The target was a Roadblock/LAMTOR2 domain-containing protein from Methanobacteriaceae.

Target sequence, possibly a single domain of the protein: MDKKEINIYLKQLVEGTQSNINGILIIQKNGQIINSVLPDQIDAQKISLFGTILVGSGERACDELNKGKLKQVMVGGDFGKIIFISNGDDEFLGALVPFETNYDDVLIELEIIAALINTLN

Starting nanobody, numbered sequentially along the chain: QVQLVESGGGSVQAGGSLRLSCVASGDTSSIQTVGWFRQAPGKEREGVAALFVIVGLTYYADSVKGRFTVSLDNAKNTVYLQMNSLKPEDTALYYCAASTYLSLYSFLRQNIDYWGQGTQVTVSA

A model of the two together, with the target as the first chain:
Amino acid sequence: MDKKEINIYLKQLVEGTQSNINGILIIQKNGQIINSVLPDQIDAQKISLFGTILVGSGERACDELNKGKLKQVMVGGDFGKIIFISNGDDEFLGALVPFETNYDDVLIELEIIAALINTLN
Amino acid sequence: QVQLVESGGGSVQAGGSLRLSCVASGDTSSIQTVGWFRQAPGKEREGVAALFVIVGLTYYADSVKGRFTVSLDNAKNTVYLQMNSLKPEDTALYYCAASTYLSLYSFLRQNIDYWGQGTQVTVSA
């Protein structure tokens, strides 16, 4: 599967009836956005900035408190959740999801996406 | 066109094991997700286990986690469900399912392109 097919897959996932995920980003830890599928009113650069800070802080907290490698960060608001997961040393995925979304199912869905990205070659 | 044929169902006492098989024939090149559903009398059909083909990840319903294992033999175009430590509440008609979508949510919502006819599993106390 090539990068063009991954973009189509992400768009189908967000815009179709395939999942409860309202937006997806693939972000390098330096803040560079590799891919994003977001509603038009959402500023991808702000999500990347917040994600970089949250993931970086989470990594440091896990290291300082002997919790191992960071797996995920979840930020919950009154109207939804933002979930970040690590994908290797250099990337993380972000997802925008509704408030009532089953957290464990979202993590599995994000793991599928991460594994697909990693099989790119 | 894909055809799915299940086998391996039957009767077993609680604590026993069964292995279900599902042979896929036809053009399977577009299949992204394979798995198993079950329907007990008077209940809605529910997802039991899934395998996300290209990425090799698996999903299990909470009620079967640790007891059931889904696997795929690509050479035989056969998906298996190994069922251990069976309970009476596992009694159901088990369906093989295949989808062109690579998504857990799509699978759980039964967005399934191909269904088998089902094989009965009966677990007695």

Nothing was measured in the lab: all structures were computed, and each effect was judged from the predicted interface.

## Mutant 1: L108F

The binder's Leu108, in CDR3, only grazed the target's Asp105. Replacing it with phenylalanine had a strongly negative predicted effect, and the starting nanobody remained the working design. The mutant could not be placed reliably on the target. So slight a contact does not explain this, though the larger ring may have disturbed the shape of CDR3.

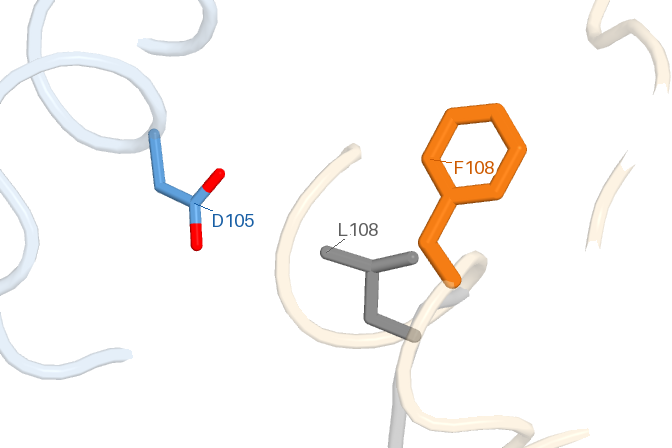
The L108F edit beside target Asp105, with the old side chain in gray, the new one in orange and target residues in blue. Only one of the repeated predictions is pictured each time, with dashes for its possible hydrogen bonds; the text counts only contacts that most of the models share.

## Mutant 2: I54V

In CDR2, the binder's Ile54 made marginal contact with target Leu116. The predicted effect of shortening it to valine was neutral, and the working design kept isoleucine. Val54 had no consistent contact with the target, suggesting that the missing methyl group had contributed little at this stage.

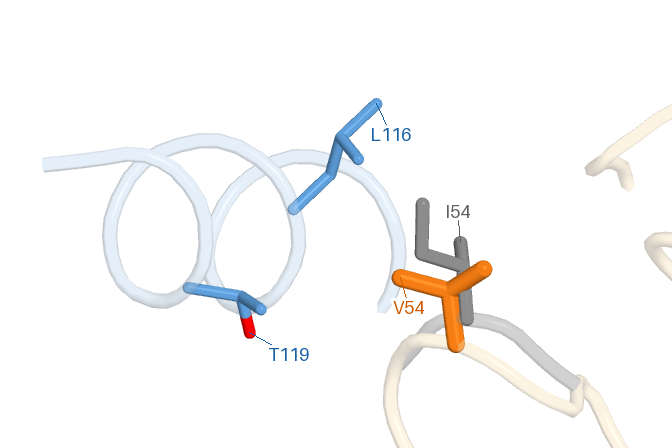
The I54V edit with target Leu116 and Thr119.

## Mutant 3: S106R

Ser106 of the binder's CDR3 brushed Gln18 in a target loop. With arginine there, the predicted effect was negative and the edit was dropped. Arg106 made only a faint contact with target Gln12. A long, charged side chain may have been costly to accommodate without a good partner, but the contacts gave no clear cause.

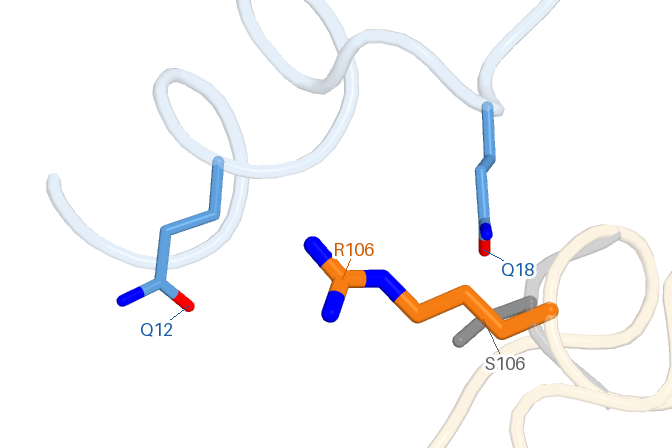
The S106R edit with target Gln12 and Gln18.

## Mutant 4: Y59D

The binder's Tyr59, in CDR2, lay lightly against target Asp105 and Ile108. Aspartate in its place produced a large negative predicted effect and was not kept. No dependable binding mode emerged. The edit removed an aromatic ring and put a negative charge near an acidic stretch of target helix, and either change could have hurt.

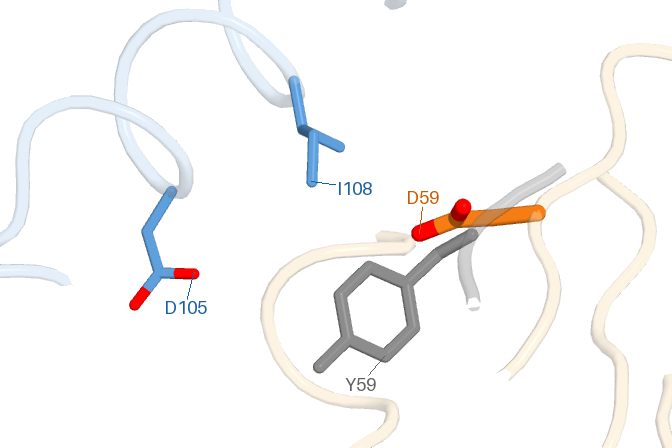
The Y59D edit with target Asp105 and Ile108.

## Mutant 5: F52Y

This edit added a hydroxyl to the binder's Phe52, a CDR2 residue resting against target Ile112. The predicted effect was sharply negative, so phenylalanine stayed. The modelled complex became uncertain, leaving no new contacts to interpret. A plausible reading is that this hydrophobic spot had neither room nor a hydrogen-bond partner for a polar group.

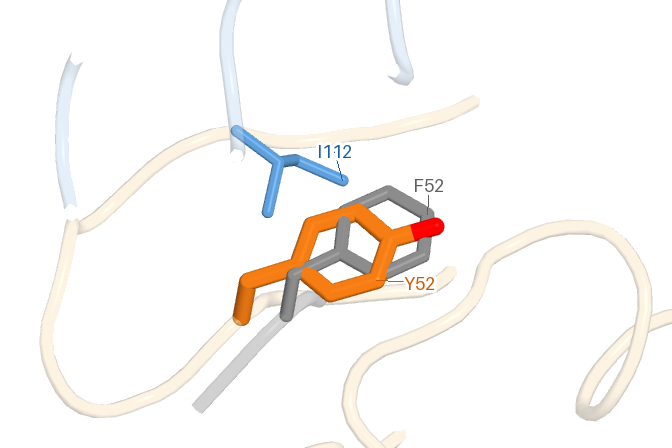
The F52Y edit next to target Ile112.

## Mutant 6: V55G+Y101L+S103T

The binder's Val55, in CDR2, covered target Ala115 and Leu116. In CDR3, Tyr101 had no persistent target contact, while Ser103 hydrogen-bonded to target Glu109. Together the edits had a negative predicted effect, and none was carried forward.

Gly55 retained only a trace of contact with Ala115, and Leu101 did not engage the target. Thr103 lost the hydrogen bond and leaned on target Tyr9 and Leu13. The binder's Phe52 gained contact with target Ile108, and its Ile54 with Ala115 and Leu116. These gains apparently failed to offset the lost valine packing and serine hydrogen bond, although no single edit could be blamed.

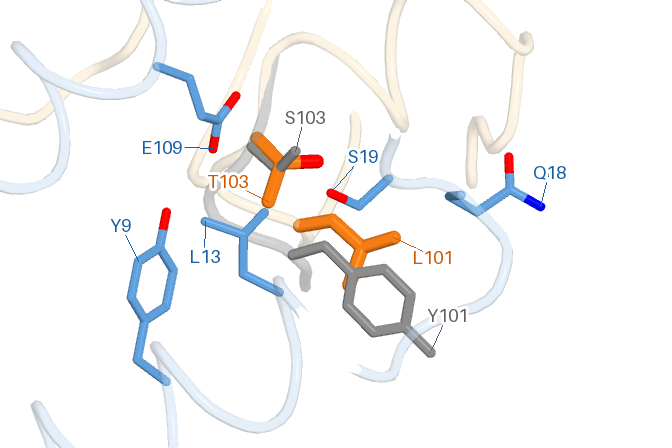
The S103T and Y101L edits with target Tyr9, Leu13, Gln18, Ser19 and Glu109.

## Mutant 7: F52L+Y59G

Both edits fell in CDR2, where Phe52 met target Ile112 and Tyr59 skimmed target Asp105 and Ile108. The pair was strongly negative in its predicted effect and was discarded. The prediction gave no trustworthy placement. Removing both rings probably took away support along the target helix, and glycine may also have loosened the binder's backbone.

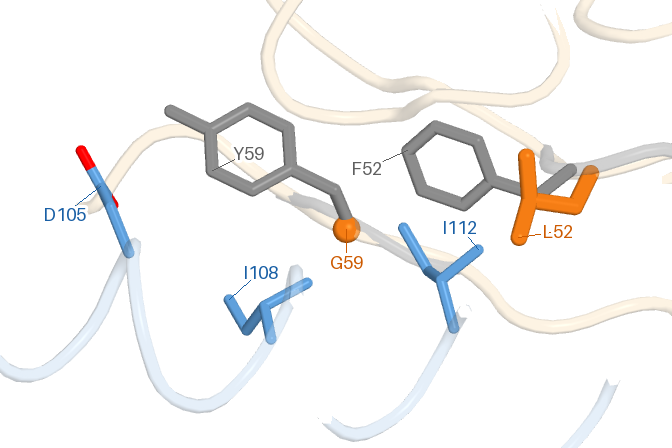
The F52L+Y59G mutant, laid onto the working design's pose, with target Asp105, Ile108 and Ile112.

## Mutant 8: Y101F

This edit took the hydroxyl off the binder's Tyr101, which had no lasting contact with the target. The predicted effect was positive, and the mutant became the working design. Phe101 settled against Tyr9, Gln12 and Leu13 on the target's N-terminal helix. A fully nonpolar ring could probably enter this patch without the cost of burying a hydroxyl. Leucine had not engaged it in mutant 6, so the ring's size or flatness may also have mattered.

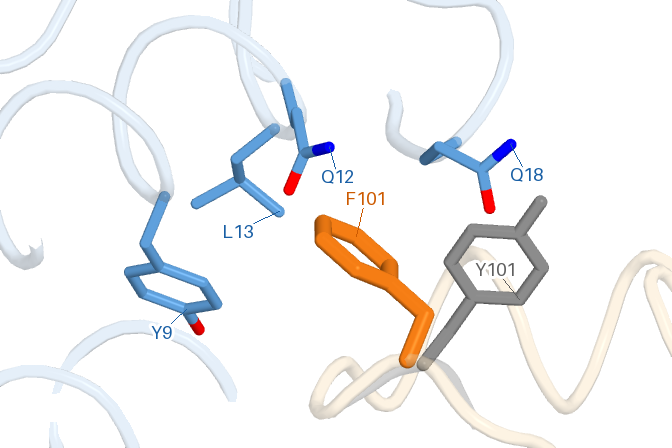
The Y101F edit with target Tyr9, Gln12, Leu13 and Gln18.

## Mutant 9: V55Y+L57T

In CDR2, Val55 sat against target Ala115 and Leu116, and Leu57 against target Glu111 and Ile112. A large negative predicted effect followed, leaving the working design as it was. The mutant found no well-defined position on the target. Tyrosine may have been too bulky for the valine's place, or threonine too short and polar to replace leucine.

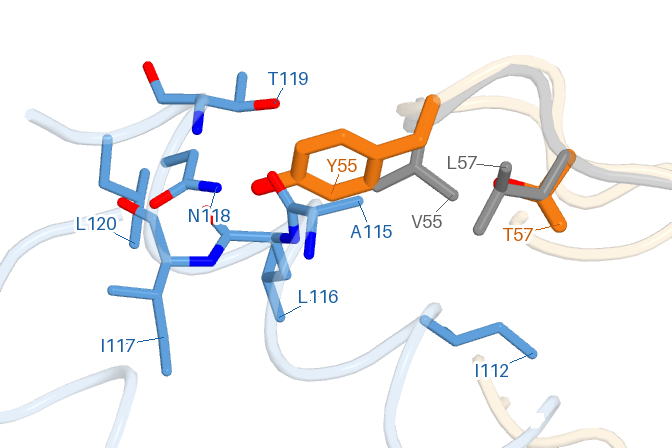
The V55Y+L57T mutant, laid onto the working design's pose, with target Ile112 and the stretch from Ala115 to Leu120.

## Mutant 10: Y105L+R109K

The binder's Tyr105, in CDR3, contacted target Ser19, Asn20, Asp105, Val106 and Glu109, and hydrogen-bonded to the Val106 backbone. The binder's Arg109 hydrogen-bonded to target Asn20. Here the predicted effect was positive, and both edits joined Y101F in the working design.

Leu105 nestled against target Ser19, Ile21, Asp105 and Glu109, with a backbone hydrogen bond to Glu109. Lys109 only brushed target Thr17, Ser19 and Asn20. The original hydrogen bonds were therefore dispensable. Reaching nonpolar Ile21 may have helped, though this mutant alone could not separate the edits.

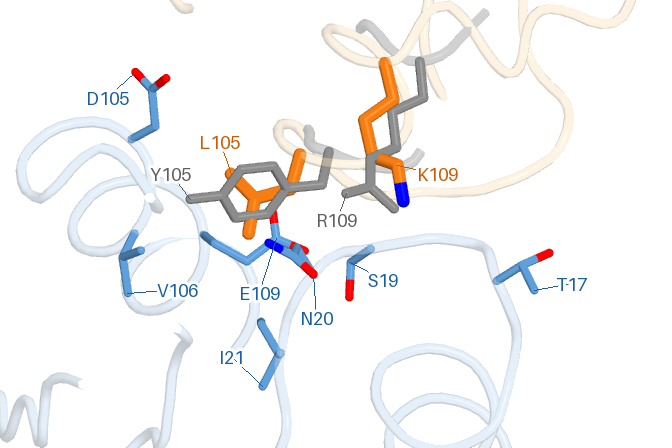
The Y105L+R109K edits with target Thr17, Ser19, Asn20, Ile21, Asp105, Val106 and Glu109.

## Mutant 11: F52H+L57E

The binder's Phe52 and Leu57 both lay against the target helix at Ile112. The predicted effect of changing them to histidine and glutamate was heavily negative, and neither edit was retained. No reliable complex was obtained. Polar side chains probably suited this hydrophobic surface poorly, and Glu57 may also have been repelled by target Glu111.

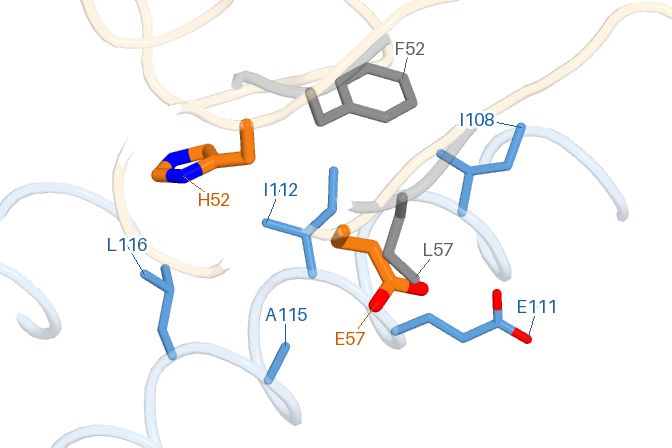
The F52H+L57E edits with target Ile108, Glu111, Ile112, Ala115 and Leu116.

## Mutant 12: K109R

This edit restored arginine in place of the binder's Lys109, which was loosely touching target Thr17, Ser19 and Asn20. The predicted effect was negligible, and lysine stayed. Arg109 rested against Ser19. Since either basic residue served about equally well, the gain in mutant 10 most likely came from Y105L.

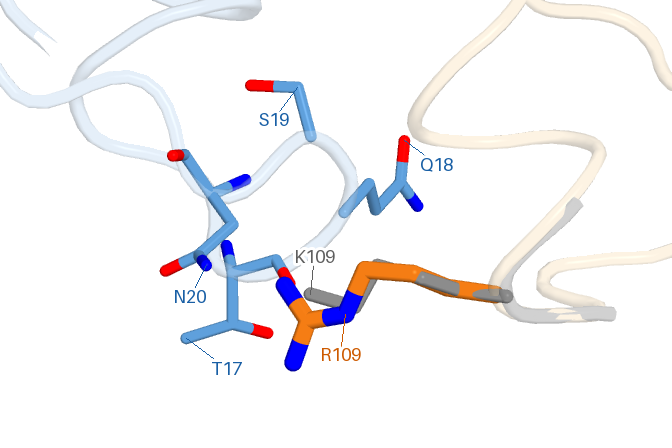
The K109R edit with target Thr17, Gln18, Ser19 and Asn20.

## Mutant 13: L104W+L105F+N111E

In CDR3, Leu104 contacted target Asp105 and Ile108, and Leu105 contacted target Ser19, Ile21, Asp105 and Glu109. Each made a backbone hydrogen bond to Glu109. The binder's Asn111 hydrogen-bonded to the backbone of target Thr17. The combination gave a positive predicted effect and became the working design.

Trp104 kept the leucine's contacts and added a hydrogen bond to Asp105, something an indole can do and leucine's side chain cannot. Phe105 lost its predecessor's backbone hydrogen bond but spread across target Asn20, Ile21, Thr101, Asp105, Val106 and Glu109. The binder's new Glu111 merely grazed target Gln18. Elsewhere, the binder's Tyr59 gained contact with target Ile112 and a hydrogen bond to the target's own Glu111. Fuller packing by the larger rings was a plausible cause, but no edit was tested alone.

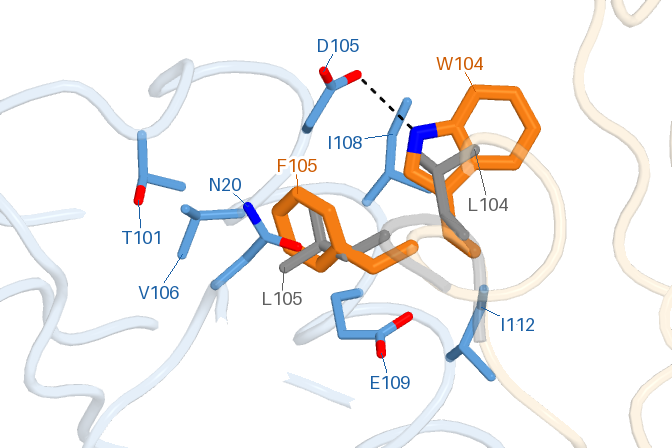
The L104W and L105F edits with target Asn20, Thr101, Asp105, Val106, Ile108, Glu109 and Ile112.

## Mutant 14: F101R+W104L

The binder's Phe101 lay on target Tyr9, Gln12 and Leu13, while Trp104 contacted Ile108 and hydrogen-bonded to Asp105 and, through its backbone, to Glu109. The predicted effect came out negative, so both aromatic residues were kept.

Arg101 made no stable contact, and Leu104 preserved the packing and backbone bond but lost the hydrogen bond to Asp105. The binder's Tyr59 also let go of target Ile108, Glu111 and Ile112, hinting that tryptophan had helped seat it. New contacts from Phe105 to target Thr17 and from Lys109 to the target's Gly16 backbone evidently did not compensate. Either edit could have contributed.

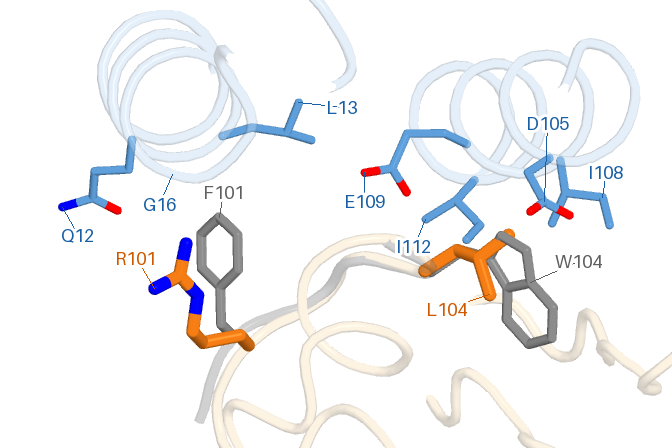
The F101R+W104L edits with target Gln12, Leu13, Gly16, Asp105, Ile108, Glu109 and Ile112.

## Mutant 15: L57N+L102I+S103G

The binder's Leu57 now covered target Ile112 and Ala115. Leu102 contacted target Ile112 and Leu116 and made a backbone hydrogen bond to Tyr9, while Ser103 hydrogen-bonded to target Glu109. These edits had a strongly negative predicted effect and were set aside.

Asn57 kept only a weak touch on Ala115. Ile102 lay against Tyr9, Ile112 and Leu116 without the hydrogen bond, and Gly103 just skimmed Tyr9, Glu109 and Ile112. The binder's Phe101 lost target Tyr9 and Leu13, although Phe105 gained a backbone hydrogen bond to Glu109. CDR3 had probably shifted while CDR2 lost hydrophobic cover, but the share of each edit was unresolved.

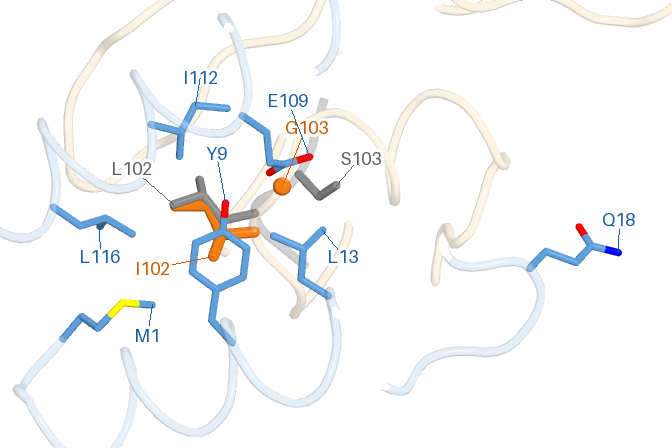
The L102I and S103G edits with target Met1, Tyr9, Leu13, Gln18, Glu109, Ile112 and Leu116.

## The final design and the target's preferences

The best design was mutant 13, which differed from the start by Y101F+L104W+Y105F+R109K+N111E. Its predicted interface was confident and far better than the starting one.

Final sequence: QVQLVESGGGSVQAGGSLRLSCVASGDTSSIQTVGWFRQAPGKEREGVAALFVIVGLTYYADSVKGRFTVSLDNAKNTVYLQMNSLKPEDTALYYCAASTFLSWFSFLKQEIDYWGQGTQVTVSA

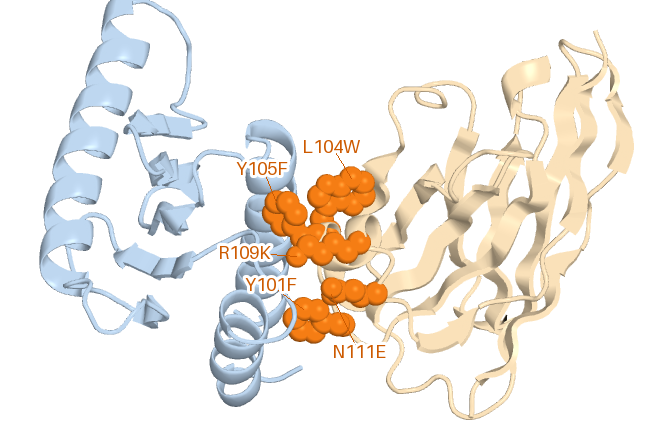
The whole final complex, with the target in pale blue, the binder in pale orange and side chains that differ from the start as orange spheres.

The predictions favored hydrophobic cover along the target helix bearing Ile108, Ile112, Ala115 and Leu116. The binder supplied it with Phe52, Ile54, Val55, Leu57 and Tyr59 in CDR2 and Leu102 in CDR3. Apart from the neutral I54V, every mutant that altered this group fared worse, though most carried several edits.

In CDR3, they favored phenylalanine at 101 against target Tyr9, Gln12 and Leu13, the clearest gain from a single edit. At 105, leucine or phenylalanine reaching target Ile21 featured in the improved designs. Hydrogen-bond donors suited the target's acidic residues, with Ser103 and the Trp104 backbone meeting Glu109 and the Trp104 ring meeting Asp105. Lysine and arginine served equally at binder position 109, beside the target's Ser19 and Asn20 loop, while any benefit of the binder's Glu111 remained unproven.

The predictions argued against a hydroxyl on the rings at binder positions 52 and 101, aspartate at 59, phenylalanine at 108 and arginine at 106. Less directly, they disfavored polar replacements at 57, glycine or tyrosine at 55, arginine at 101 and the loss of serine at 103. Light contact was no sign that a position was free to change, as the binder's Tyr59 and Leu108 showed.